Biochemist: This site on the cupin type-2 domain-containing protein from Corallococcus mixes greasy side chains with charged ones and exposed backbone. How does a nanobody cover the first without leaving the polar groups unsatisfied?

The target sequence is MARAIIKKASEADERRPFVSHGEASILNLGALSIGRGYFEPGWQWSKHVKPIAGTETCEVVHTLSVLSGRMHIQMKDGQEVDLEPGDVAFIPSGHDAWVVGNEPCRVVDFTGAEDYAVARAGKEEPEQPSLQ

The starting nanobody is QVQLVESGGGLVQPGGSLRLSCAASGFTFSDYIMGWYRQAPGKQRELVARFINEDDTEYADSVKGRFTISGDNAKNTVYLQMNSLKPEDTAVYYCNAVNKDKKRSIFDWFYWGQGTQVTVSS

Modelled complex:
Amino acid sequence: MARAIIKKASEADERRPFVSHGEASILNLGALSIGRGYFEPGWQWSKHVKPIAGTETCEVVHTLSVLSGRMHIQMKDGQEVDLEPGDVAFIPSGHDAWVVGNEPCRVVDFTGAEDYAVARAGKEEPEQPSLQ
Amino acid sequence: QVQLVESGGGLVQPGGSLRLSCAASGFTFSDYIMGWYRQAPGKQRELVARFINEDDTEYADSVKGRFTISGDNAKNTVYLQMNSLKPEDTAVYYCNAVNKDKKRSIFDWFYWGQGTQVTVSS
């Protein structure tokens, strides 16, 4: 029988600080892992993560929900997006980003959740190869 | 579970040498760019050296000619040979691993070790 799993952000299984101004962290919840992002005012991907990543833009795909604070996303193709608390967003590969205003930005990243749902559907309908 | 364990830090006089080691486990070593960063009090972490592969290494300008990064795939270990050490090299040195895959996720993007202190003083 599956049991409920409850974790606070302080109970992160892994922490991955940026060079400064924040960190990403990972919470393992059994069948699913959830990411958390904490970004201080003044944070910018190209300043604080690019030195680690070594790429021109962030190549990580995000599906995220903004819990607090505000963030601007600058896509490589020229799209500009402002995120605010309550937004749920899909951010493709190829972007820069920065915190807007004087408050920290906090997000939940659950990019792996869609794969969980697809795997369960695929098990129930094995003759649907479009799920490959 | 990915783990990076640094060793080899310590106290050394100016002009001296140290060799740092970072033992890695929990991933395929060749799938990652290994590196060393350092952080002095009150400063952000800064790149020291990257080991992409035997033919592709990068260094911060401040350490070129003095520091050498190398890797041993058989032992899943990356090394930093630090020669001609100066007081400004004093910092906590962190091993880093960054996934080479362009379709990275936040769950396997990059990892840090816990750090090893290097102190260069008389």

Structural biologist: All structures and binding effects here are computed, with no experimental measurements behind them. Numbering runs sequentially along each chain, without an antibody scheme. Initially, the nanobody's framework meets target Val19, Ser20 and Ile52, while its CDR3 loop lies along target Arg16.

Biochemist: Take threonine in place of Phe107, leucine in place of Trp109 and methionine in place of Phe110, all in CDR3. On the target, Phe107 touches Ile26, Ser33 and Ile34; Trp109 touches Val49, Ala53 and Val60; and Phe110 touches Arg16 and Ile52.

Structural biologist: This mutant is predicted to diminish binding sharply. No reliable pose emerges. Losing three aromatic rings probably removes too much hydrophobic surface.

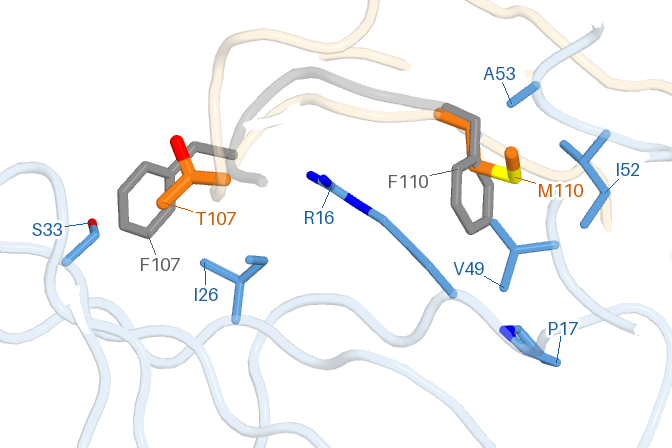
Threonine at 107 and methionine at 110 are overlaid on the earlier pose near target Arg16, Ile26 and Ile52, with old side chains gray, new ones orange and target residues blue. The close-ups each come from a single predicted structure, whose polar contacts are dashed; the description keeps to bonds found in a majority of the models.

Biochemist: What about tyrosine in place of Asn96, isoleucine in place of Phe107 and aspartate in place of Phe110? Asn96, also in CDR3, only grazes target Ile52.

Structural biologist: Predicted binding diminishes greatly, and the placement is uncertain. A carboxylate may suit the greasy Ile52 poorly, though any of the three mutations could be responsible.

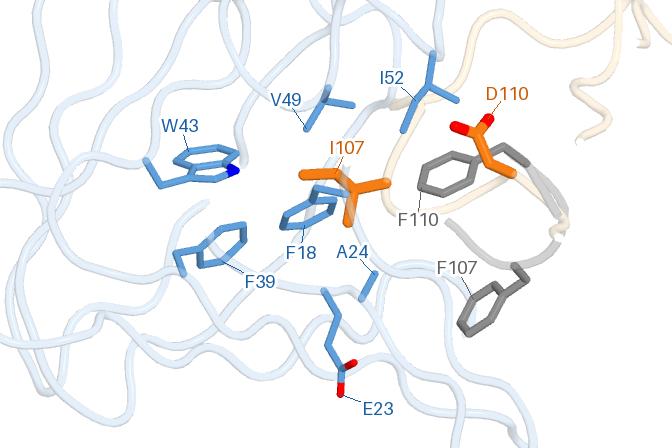
Isoleucine at 107 and aspartate at 110 are overlaid on the earlier pose, with target Phe18, Val49 and Ile52.

Biochemist: And threonine in place of Asn96 with leucine in place of Ile106? That CDR3 isoleucine rests against target Asp109, and its backbone hydrogen-bonds to target Arg16.

Structural biologist: The pair is predicted to diminish binding severely. Without a dependable pose, there are no contacts to explain why such modest mutations cost so much.

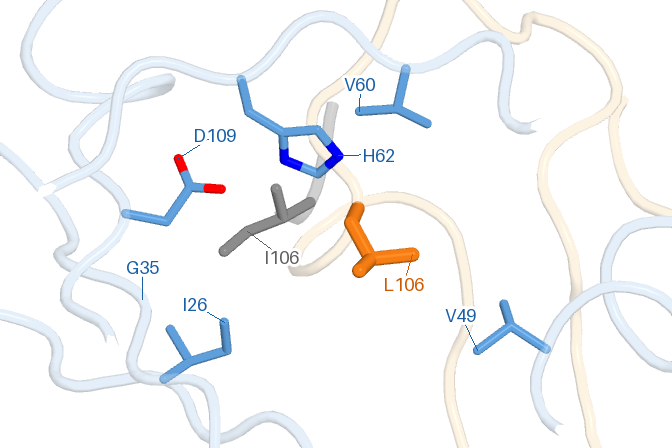
Leucine at 106 is shown with target Val60, His62 and Asp109.

Biochemist: Suppose the only mutation is alanine in place of Ile106, at that same contact with target Asp109.

Structural biologist: That is predicted to boost binding, and it becomes the current lead. Ala106 still touches Asp109 but loses the bond to Arg16. Binder Phe107 moves from target Ile26, Ser33 and Ile34 toward Ala24, Gly35 and Arg36, so the gain may come from letting the loop settle differently.

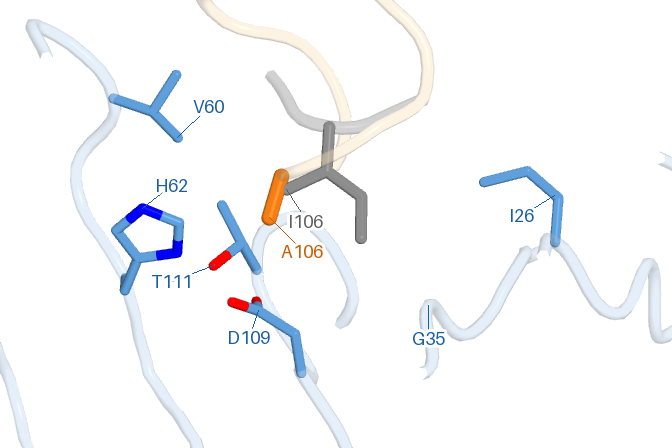
Alanine at 106 is shown with target Val60, His62 and Asp109.

Biochemist: How does phenylalanine in place of Tyr111 fare? This CDR3 ring lies against target Arg16.

Structural biologist: Removing the hydroxyl is predicted to diminish binding. The ring still meets Arg16, but binder Ala106 leaves target Asp109 and Phe107 slips back toward target Ile26. The contacts don't reveal why the hydroxyl matters.

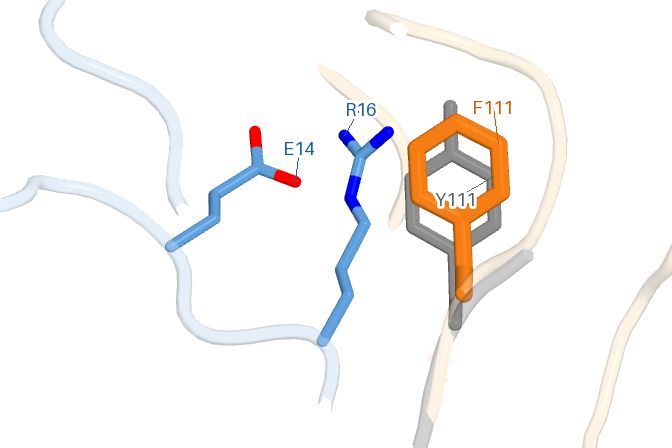
Phenylalanine at 111 is shown with target Glu14 and Arg16.

Biochemist: Consider leucine in place of both Phe107 and Asp108. Phe107 now covers target Ala24, Gly35 to Gly37, and Phe39. Asp108 forms a salt bridge with target Arg16 but sits near the like-charged Glu14.

Structural biologist: Diminished binding is the prediction. The pose shifts, Leu107 keeps Ala24 and Gly35 and adds target Asp109, and Leu108 only brushes Arg16 and Ile26. The salt bridge seems to be surrendered for little packing in return.

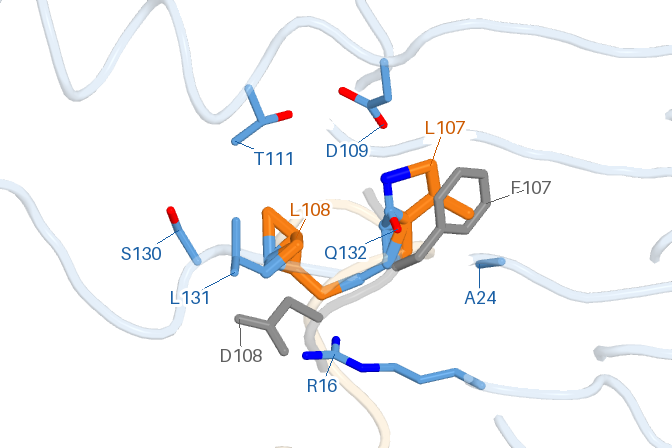
Leucines at 107 and 108 are shown with target Arg16, Ala24 and Asp109.

Biochemist: What of leucine in place of Arg50 and methionine in place of Trp109? Arg50, in CDR2, hydrogen-bonds to the backbone of target Pro51, while Trp109 lies on target Val49, Ile52 and Ala53.

Structural biologist: Together they are predicted to diminish binding heavily, leaving no trustworthy pose. Leucine cannot donate that hydrogen bond and methionine lacks the broad indole face, so either loss could matter.

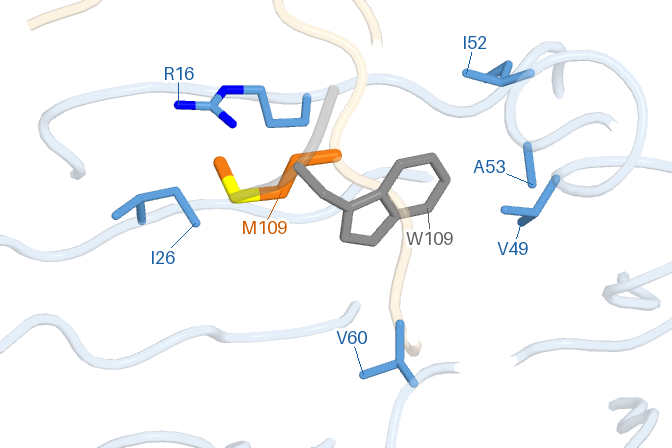
Methionine at 109 is overlaid on the earlier pose beside target Val49, Ile52 and Ala53.

Biochemist: Take arginine in place of Lys102 and phenylalanine in place of Asp108. The CDR3 lysine scarcely reaches target Ala53, and the aspartate pairs with target Arg16.

Structural biologist: These are predicted to boost binding, and both join Ala106 in the current lead. Arg102 hydrogen-bonds to the Ala53 backbone and leans on target Thr55, while Phe108 settles against target Ile26 and Ser33. Those contacts, plus relief of repulsion from target Glu14, plausibly outweigh the lost salt bridge, though the two mutations cannot be separated.

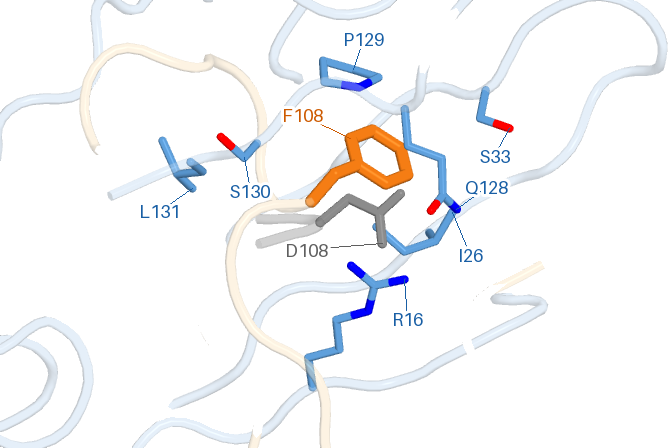
Phenylalanine at 108 is shown with target Arg16, Ile26 and Ser33.

Biochemist: And aspartate in place of Phe107 alone? The ring touches target Ala24, Gly35 to Gly37, and Asp109.

Structural biologist: It is predicted to diminish binding drastically, with no settled pose. This single mutation does implicate position 107, probably because it removes ring packing and brings a negative charge near target Asp109.

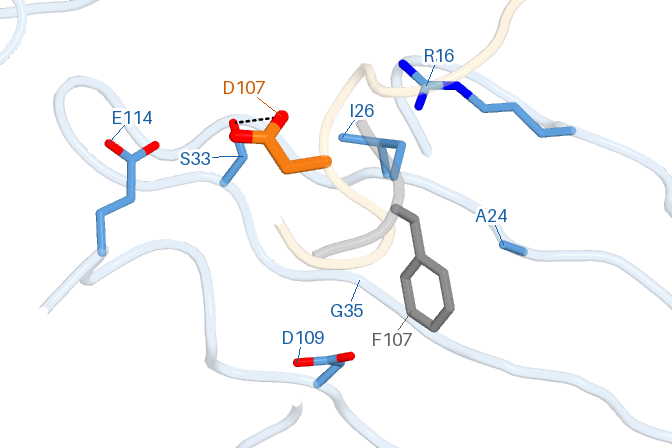
Aspartate at 107 is shown with target Ala24, Gly35 and Asp109.

Biochemist: How about leucine in place of Arg104, glutamine in place of Phe107 and methionine in place of Phe108? Arg104 skims target Gln128, and the rings sit on the target strands around Gly35 and Ile26.

Structural biologist: Modelled binding is greatly diminished. In a shifted pose, Gln107 touches Ile26 and Gly35 and bonds to the backbone of target Asp109, but Leu104 and Met108 hardly engage. The new hydrogen bond apparently cannot make up for two rings.

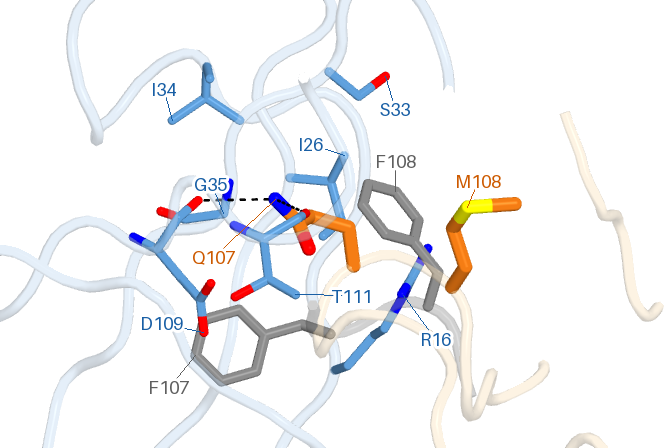
Glutamine at 107 and methionine at 108 are shown with target Ile26, Gly35 and Asp109.

Biochemist: Consider aspartate in place of Asn53, tryptophan in place of Ala106 and aspartate in place of Tyr111. Asn53, in CDR2, has no steady partner. Ala106 now just grazes target Val60, Asp109 and Thr111, and Tyr111 rests on target Arg16.

Structural biologist: The combination is predicted to boost binding, so all three enter the current lead. The pose shifts, and Trp106 spreads across target Gly35, Val60, His62 and Asp109. Binder Asp111 forms a salt bridge and a backbone-to-backbone hydrogen bond with target Arg15, while Asp53 remains unpartnered. Binder Arg50 gains a bond to the target's Ile52 backbone, although Tyr37 and Phe107 each lose a hydrogen bond. Broader packing and the new charge pair probably share the credit.

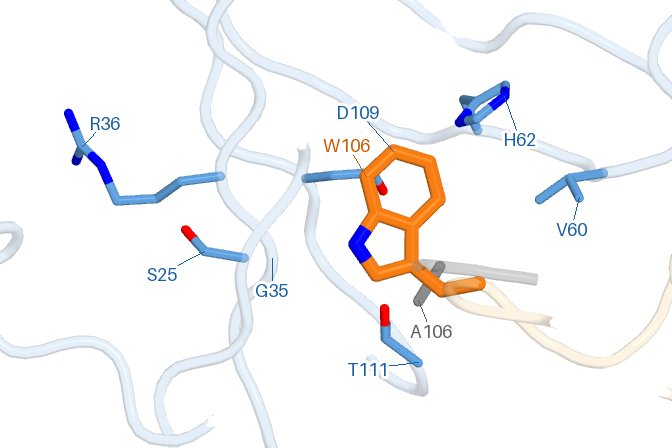
Tryptophan at 106 is shown with target Gly35, Val60, His62 and Asp109.

Biochemist: What happens with glutamine in place of Arg50 and serine in place of Arg104? Arg50 bonds to the backbone of target Pro51 and Ile52, whereas Arg104 only skims target Asp115.

Structural biologist: The prediction is steeply diminished binding. Gln50 merely brushes Ile52, and Ser104 brushes target Thr111. Glutamine probably lacks the reach for those backbone carbonyls, though removing two positive charges may also count.

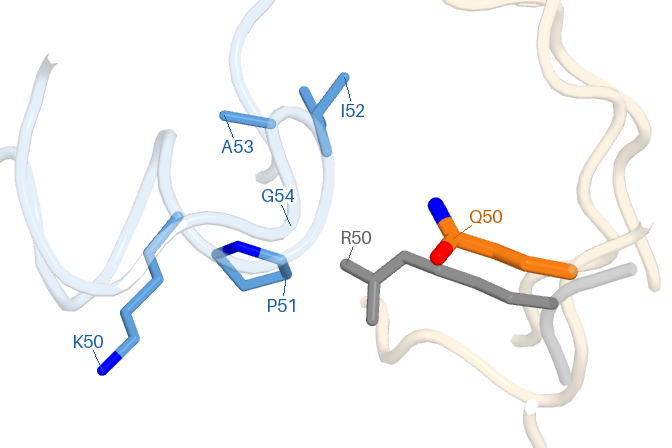
Glutamine at 50 is shown with target Pro51, Ile52 and Ala53.

Biochemist: And glutamine in place of Lys103 with glutamate in place of Asp111? The lysine lies against target Glu59, and the aspartate pairs with target Arg15.

Structural biologist: This mutant is expected to diminish binding substantially. The pose moves and Gln103 nearly loses Glu59. Glu111 abandons Arg15 for a salt bridge with target Arg16, close to the repelling Glu14. Side-chain length may matter here as well as charge, although the lost lysine could contribute.

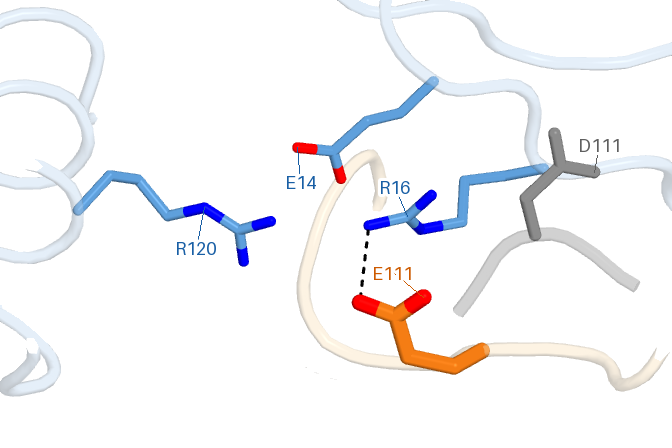
Glutamate at 111 is shown near target Glu14 and Arg16, with the old binder overlaid on the new pose.

Biochemist: Take lysine in place of Arg50, isoleucine in place of Ser105 and tyrosine in place of Phe108. Arg50 holds the target backbone, Ser105 grazes target Val60, and Phe108 now sits on target Ala53 and Val60.

Structural biologist: They are predicted to diminish binding strongly, and no credible pose results. Lysine keeps the charge without arginine's spread of hydrogen-bond donors, but crowding near Val60 is another possible cause.

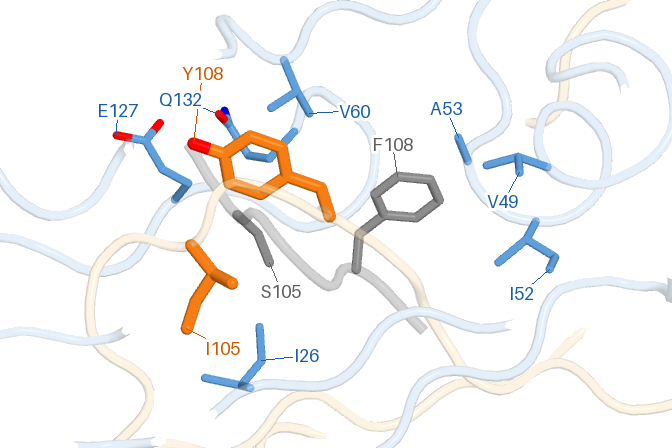
Tyrosine at 108 and isoleucine at 105 are shown with target Ile52, Ala53 and Val60.

Biochemist: What about leucine in place of Phe107 and isoleucine in place of Phe110? Phe107 touches target Ile26 and Gly35, while Phe110 has only slight contact with target Arg15 and Arg16.

Structural biologist: Here predicted binding diminishes. The pose shifts, with Leu107 keeping Ile26 and reaching target Pro129 and Leu131, and Ile110 contributing little. Binder Trp109 loses its bond to the backbone of target Pro17. The rings may help position the loop.

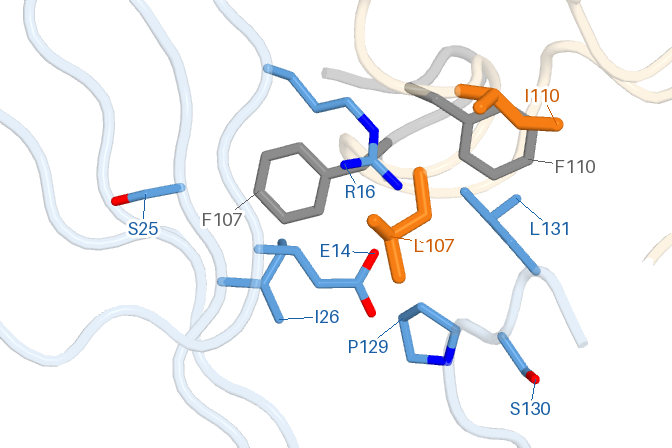
Leucine at 107 and isoleucine at 110 are shown with target Arg16, Ile26, Pro129 and Leu131.

Biochemist: Consider glycine in place of Lys103, leucine in place of Ser105 and tyrosine in place of Trp109. The first two meet target Glu59 and, faintly, Val60. Trp109 nestles among target Arg16, Pro17, Phe18, Val49 and Ile52, hydrogen-bonding to Arg16 and Pro17.

Structural biologist: These are predicted to diminish binding profoundly, with no convincing pose. Tyrosine may fill the indole's space poorly, and glycine may loosen the loop.

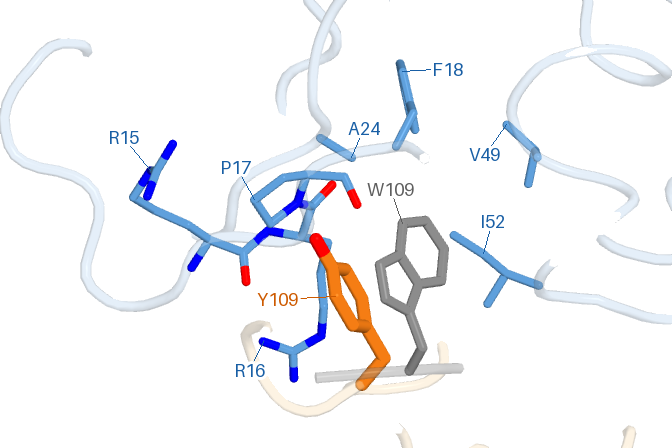
Tyrosine at 109 is overlaid on the earlier pose among target Pro17, Phe18, Val49 and Ile52.

Biochemist: Which design comes out best overall?

Structural biologist: The current lead, carrying Asp53, Arg102, Trp106, Phe108 and Asp111. It is predicted to bind far better than the starting nanobody, with a confidently modelled interface.

Its sequence is QVQLVESGGGLVQPGGSLRLSCAASGFTFSDYIMGWYRQAPGKQRELVARFIDEDDTEYADSVKGRFTISGDNAKNTVYLQMNSLKPEDTAVYYCNAVNKDRKRSWFFWFDWGQGTQVTVSS

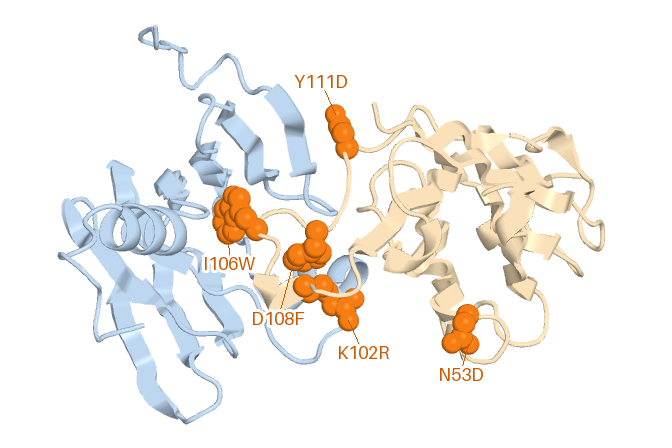
The whole final complex shows the target in pale blue and the binder in pale orange, with side chains that differ from the start as orange spheres.

Biochemist: So what does this target want from a binder?

Structural biologist: The predictions favor an aromatic CDR3 with well-placed polar anchors. Trp106 covers target Val60 and His62, Phe107 meets Ile26 and Gly35, Phe108 meets Ala53 and Val60, and Trp109 fits between Pro17, Phe18, Val49 and Ile52. Binder arginines at 50 and 102 reach the target backbone from Pro51 to Ala53, Lys103 sits by target Glu59, and a short acid at 111 pairs with target Arg15. The unchanged framework residues Tyr37, Gln44, Arg45 and Trp112 hold target Pro17, Val19, Ser20 and Ile52.

The predictions disfavor aspartate at 107 most directly. Replacing Arg50, Trp109 or Phe110, or lengthening Asp111, also looks costly, though those mutations only appear in combination with others.